# Reading a Minibinder Interface on Bat CEACAM1

How can a small helical protein cover a surface that is both greasy and positively charged? This site on carcinoembryonic antigen-related cell adhesion molecule 1 (CEACAM1), from microbats, mixes tyrosines, methionine and glycines with arginines and lysines. A binder must bury the nonpolar parts without stranding the charges.

Every structure here, and every gain, loss or tie, is calculated rather than measured.

Target sequence: MESLSAPVGRGPVPWNWLLLAVSLLNFWSLPTTAQLAIVSTNATEGQDVILRIRNKPPNVRGFMWYRGEEANYKHNIARLGMLQGHRPGPEHSGREQINFDGSLLIKNVTVKDTGIYTIVVYLPDSKKEIGFGRLNVYGE

Starting binder, 68 residues: SDDDESVEELPDRLIHIFFSAGAGDAAALARAERLLRRLARKSDDPDLVRFAEQNFRDAFFDPAAQSQ

Structure prediction before any mutation:
């Protein structure tokens, strides 16, 4: 028969609460290198802007950029395949180009370009990663 | 079954094949063609189908298409 040795939670400072507190503190210090993201960016109308990405994984086979919070094909701005080249998507306005490092150039931005953007990077072995970021374009 | 897949997932799966396929990869071509036929059958968006067909052509037939 298993014996129930002393349950945690008795004493001046319950041990399980200390473990919870330490776990919450470690949550705030989680590593920053694992998560693909778009660097949030501010710009003024008329400028060319580059939306850069952070934490790009190695061996990327292609990039898909989307307008909005979802990787929906209908909101695809463009794609860049490392072997297949650059192609526009349904949301492409003629002002966008994906650089080989995966960043998105948007020429001559307007306030309508303000919003959330989504990046998907396609990797070997049927893997992909998704990242998000915001562009704010201000009028004068 | 395969017909239970969301029509919204098919373009992403096609794009994954297009980015992953090497030249002359007959299995990837056949798989992409099957997914294209399913997309055309299930989608009510002809622009989506045309973009997927363009991706298919770019991936397997003319990846270095000339600038126009």

Each mutant is made from, and compared with, the current lead, initially the starting binder. Changes always refer to the binder.

## Helix 1 and the target's strands

How does predicted binding shift, if at all, with F18Y, where the old phenylalanine makes only a backbone hydrogen bond to target Q84?

It shifts upward, and this mutant becomes the current lead. Y18 keeps that bond, rests against target Q84 and R79, and hydrogen-bonds to R79. The added hydroxyl probably gives the arginine a useful partner, although binder N55 and D58 lose their contacts with it.

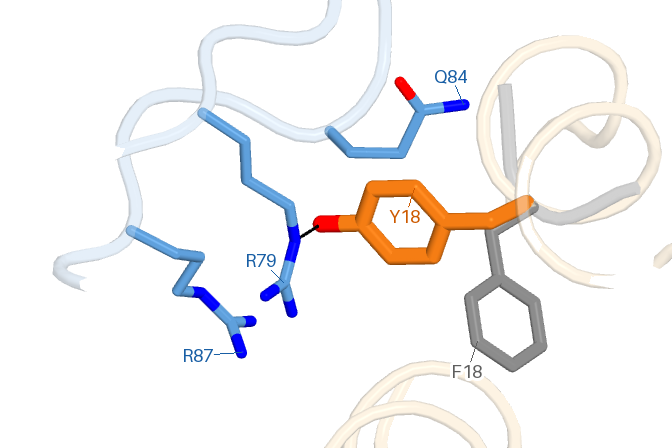
F18Y is shown with target R79, Q84 and R87, with the old side chain gray, the new one orange and target residues blue. Only one of the repeated predictions is pictured each time, with dashes for its possible hydrogen bonds; the text counts only contacts that most of the models share.

What happens to predicted binding with F19I, which replaces a ring lying against target R61, G62, M64, R79, G81 and Y122?

It drops sharply, and the mutant cannot be placed reliably on the target. Glycines leave the strand surface open to a flat ring, and the shorter, branched isoleucine probably cannot cover it.

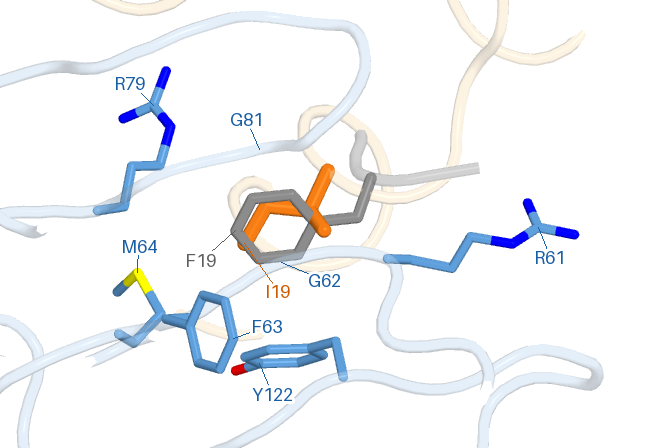
F19I is shown with target R61, G62, M64, R79, G81 and Y122.

## Helix 3 and the target's Y73

Binder D47 only grazes target Y73. Is D47Y a favourable change?

No, it is predicted to be unfavourable. The new ring lies against target K74. Removing a negative charge near that lysine may cost more than the packing returns.

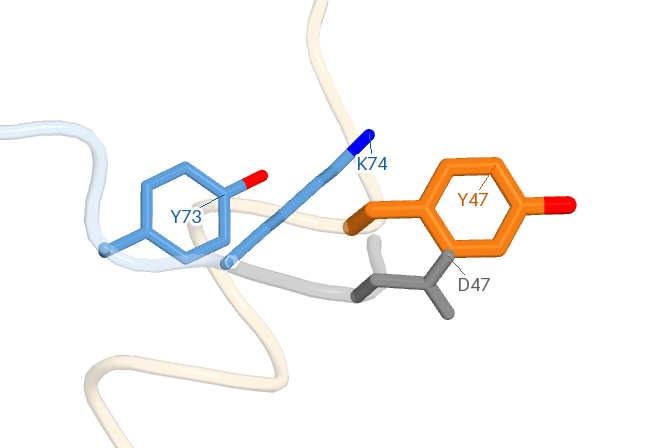
D47Y is shown with target Y73 and K74.

Binder A52 has no lasting contact with the target. Would A52Y make the complex more or less stable?

The modelled complex is more stable, and the change joins the current lead. Y52 reaches target Y73, while binder N55 and F56 pick up contacts with target R79. The larger side chain plausibly fills space that alanine leaves empty.

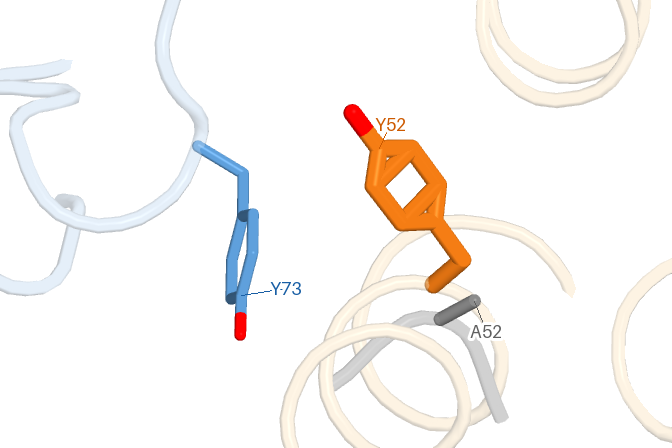
A52Y is shown with target Y73.

Binder L48 touches target Y73 and hydrogen-bonds to it through the backbone. Does L48E shift predicted binding?

Not appreciably, so the current lead stays. E48 keeps both contacts, probably because a backbone bond needs no particular side chain and glutamate's carbon stem can still lean on the ring.

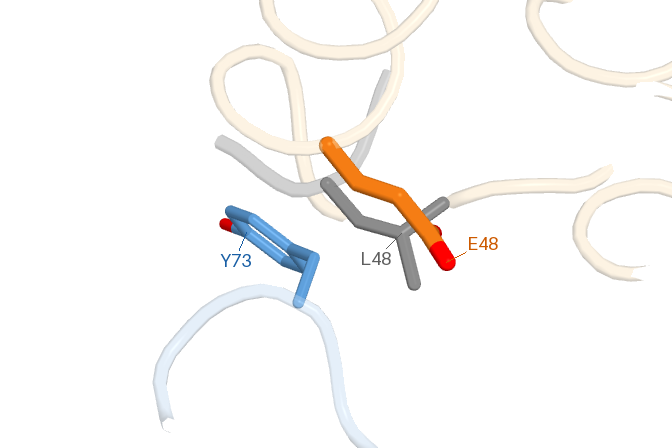
L48E is shown with target Y73.

## The glycine patch and the binder's loops

Binder F19 covers the patch around target G62 and G81, and binder D45 hydrogen-bonds to target Y73. What happens with F19Y+D45E?

Binding likely goes down. E45 keeps its bond, and Y19 gains one to the backbone of target F63. However, Y19 no longer touches target M64 or R79, and binder Y18 also loses R79. Accommodating the hydroxyl may displace the ring, though the two changes are not tested separately.

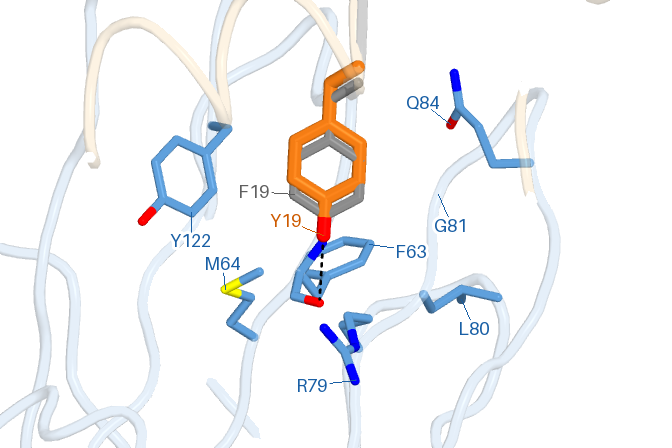
F19Y is shown with target F63, M64, R79, G81 and Y122.

Is F19Y+G22L+A64S favourable, given that binder F19 fills that patch, G22 brushes target L83, and A64 makes no regular contact?

No, the prediction is strongly unfavourable, and no dependable bound arrangement emerges. Tyrosine may again fit poorly, or leucine may strain a loop that needs glycine's flexibility, but no single change can be blamed.

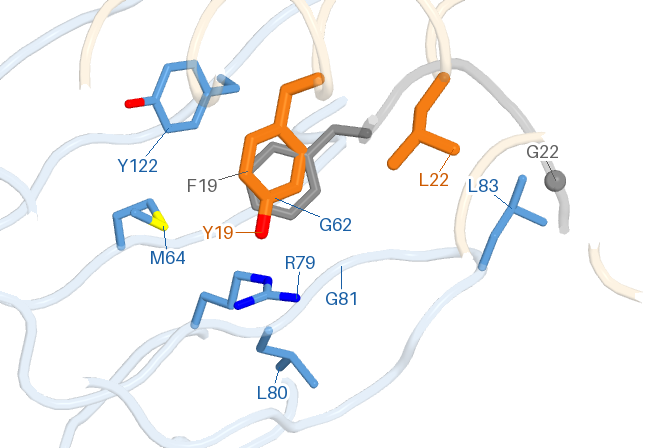
F19Y and G22L are shown with target G62, M64, R79, G81 and L83.

## Around the target's R79, and the binder's ends

Binder A32 has no persistent target contact, while N55 touches and hydrogen-bonds to target R79. Would A32S+N55V make the complex more or less stable?

It is predicted to be more stable, and both changes enter the current lead. S32 makes no steady contact, and V55 only skims R79. Binder D58 regains its salt bridge to that arginine, while Y52 loses target Y73. Valine may leave R79 freer to pair with D58, but the gain belongs to the two changes together.

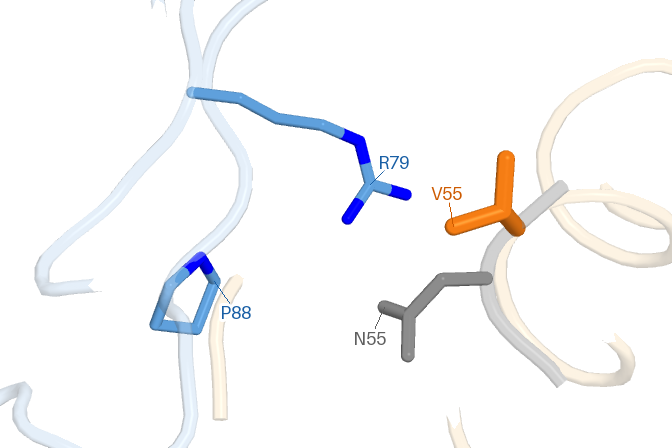
N55V is shown with target R79 and P88.

How does predicted binding shift with D2E+V55L+S67Q, where binder V55 skims target R79 and the other two lack steady contacts?

It hardly moves. L55 touches R79 just as lightly, and E2 and Q67 engage nothing consistently. Either nonpolar side chain seems acceptable at position 55.

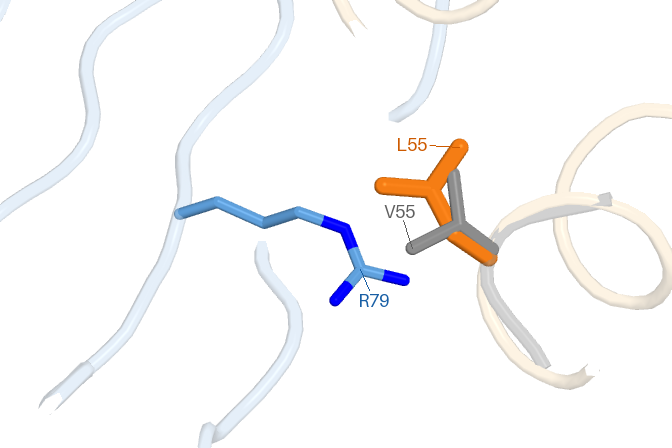
V55L is shown with target R79.

What happens with S67L alone, at a tail position with no stable hold on the target?

Binding likely stays put. Leucine finds no partner either, so its greasy surface presumably goes unused.

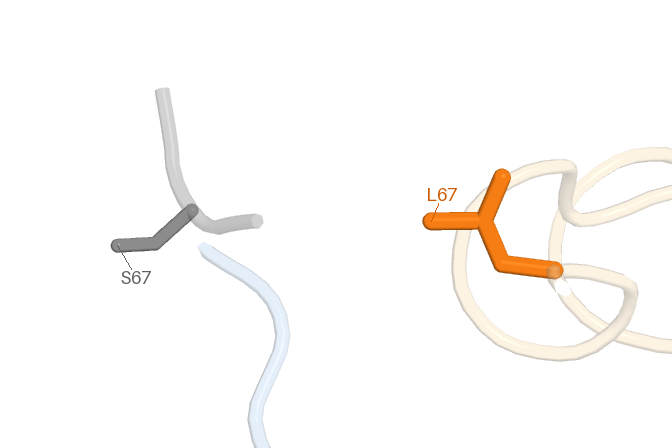
S67L is shown with the old binder laid onto the new pose and no target residue close enough to draw.

## The aromatic contacts

Binder F19 sits on the glycine patch, L48 on target Y73, and F51 against target Y73, N76 and P90. Is F19Y+L48M+F51N favourable?

No, it is predicted to be far worse. Y19 again bonds to the backbone of target F63 and loses R79. M48 has no steady contact, and N51 keeps only Y73. Disturbing both helices' packing at once may explain the size of the loss.

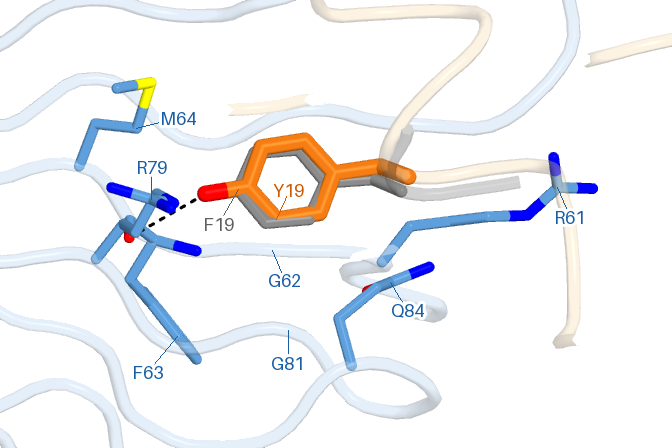
F19Y is shown with target R61, G62, F63, M64, R79 and G81.

If F51L alone replaced the ring touching target Y73, N76 and P90, would the complex be more or less stable?

The computed complex is less stable. L51 keeps Y73 and P90 but trades N76 for target K74, and binder D45 and D47 lose contacts with Y73. A broad ring probably fits here better than leucine or asparagine.

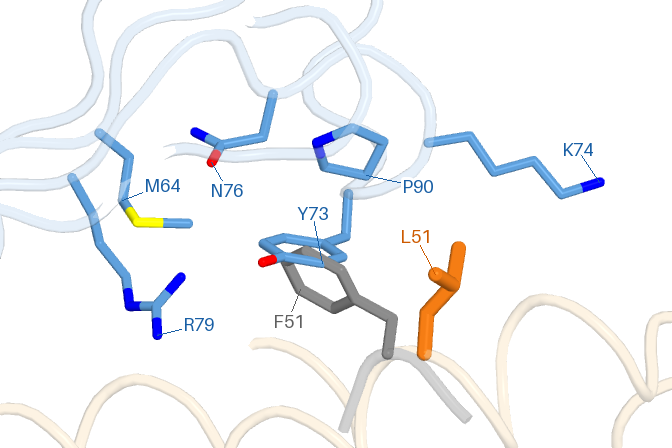
F51L is shown with target Y73, K74, N76 and P90.

## The edges of helix 1

Binder S20 hydrogen-bonds to target R61. Does S20A shift predicted binding?

It stays about level. A20 simply rests against R61, suggesting that the hydrogen bond adds little, perhaps because water can replace it.

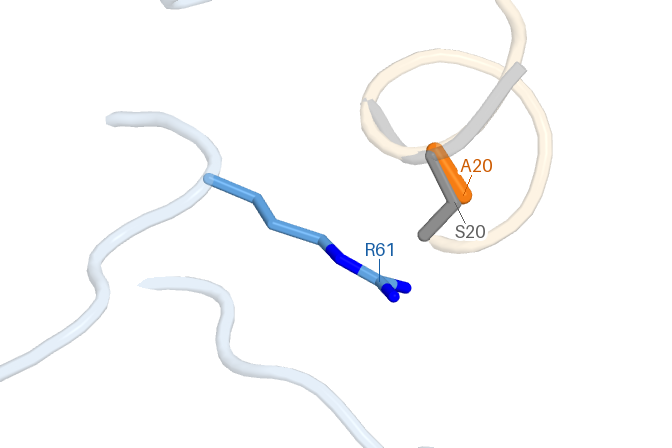
S20A is shown with target R61.

What happens with D12E, where the aspartate hydrogen-bonds to target Y122 and forms a salt bridge with target K128?

Binding is likely unchanged. E12 keeps the salt bridge and loses the hydrogen bond, so the charge may matter more than the exact length.

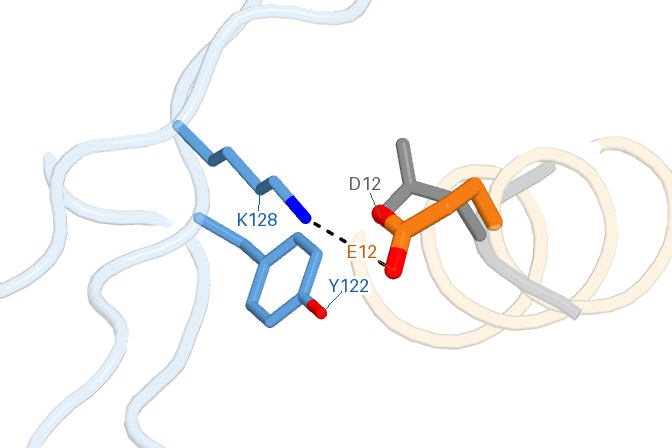
D12E is shown with target Y122 and K128.

Binder P11 now has no steady contact, S20 bonds to target R61, and L48 touches target Y73. Is P11A+S20G+L48E favourable?

Yes, it is predicted to be favourable, and all three changes pass into the current lead. A11 makes no steady contact, G20 lightly touches target R61, L83 and Q84, and E48 holds Y73 as before. Binder Y52 returns to Y73. Alanine may suit the helix and glycine its end, but the contacts do not clearly explain the gain, and L48E alone is neutral in an earlier lead.

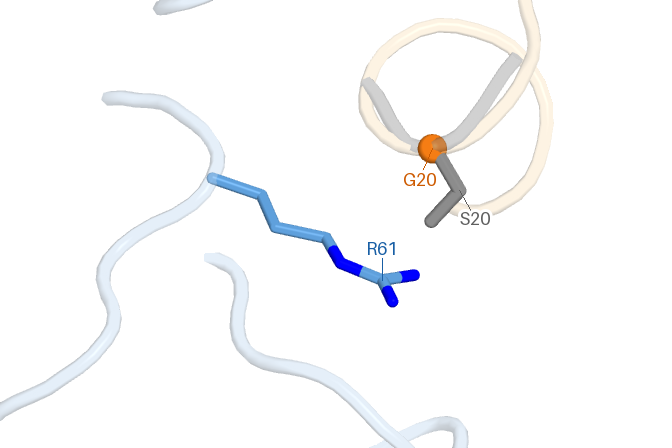
S20G is shown with target R61.

## The target's arginine pair

Binder V55 makes only glancing contact with target R79. Would V55D make the complex more or less stable?

It is predicted to be less stable. D55 forms salt bridges with target R79 and R87, but binder Y18 loses its hydrogen bond to R79, F19 stops touching R79, and Y52 loses target Y73. The aspartate may draw the arginine away from better partners.

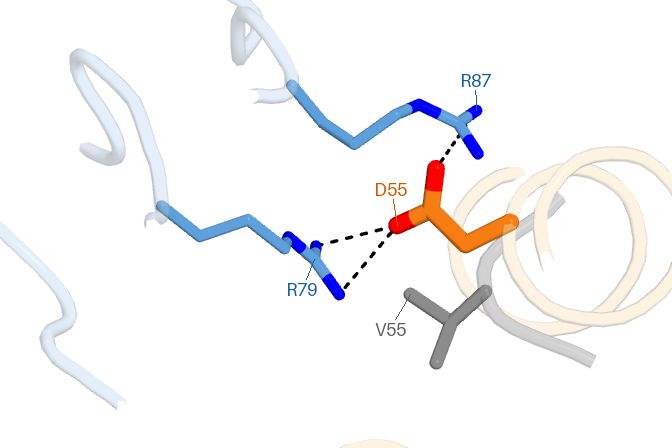
V55D is shown with target R79 and R87.

## What this target asks of a binder

The best design carries P11A+F18Y+S20G+A32S+L48E+A52Y+N55V. It is predicted to bind far better than the start, with a confidently modelled interface.

Final sequence: SDDDESVEELADRLIHIYFGAGAGDAAALARSERLLRRLARKSDDPDEVRFYEQVFRDAFFDPAAQSQ

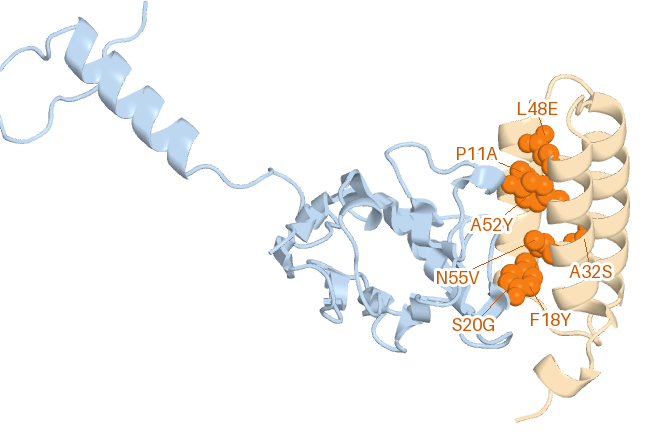
The whole final complex is shown with the target pale blue, the binder pale orange and side chains that differ from the start as orange spheres.

On helix 1, the predictions favour phenylalanine at binder position 19, over target G62, M64 and G81, and tyrosine at 18, bonded to target R79. Binder I15 and H16 add packing on target Y122, though neither is varied. On helix 3, they favour aromatic rings at 51 and 52 against target Y73.

Acidic binder residues line the edges: D12, or equally glutamate, by target K128, D45 and D47 by Y73, and D58 and D62 by the R79 and R87 pair. Position 55 does well with valine or leucine, position 20 with a small residue, and 48 with leucine or glutamate. The tail position 67 appears indifferent.

The predictions argue against isoleucine at 19, and probably tyrosine, which appears only alongside other changes. They also disfavour giving up the ring at 51, or placing tyrosine at 47 or aspartate at 55. Even a new salt bridge can be a poor trade when existing contacts are lost with it.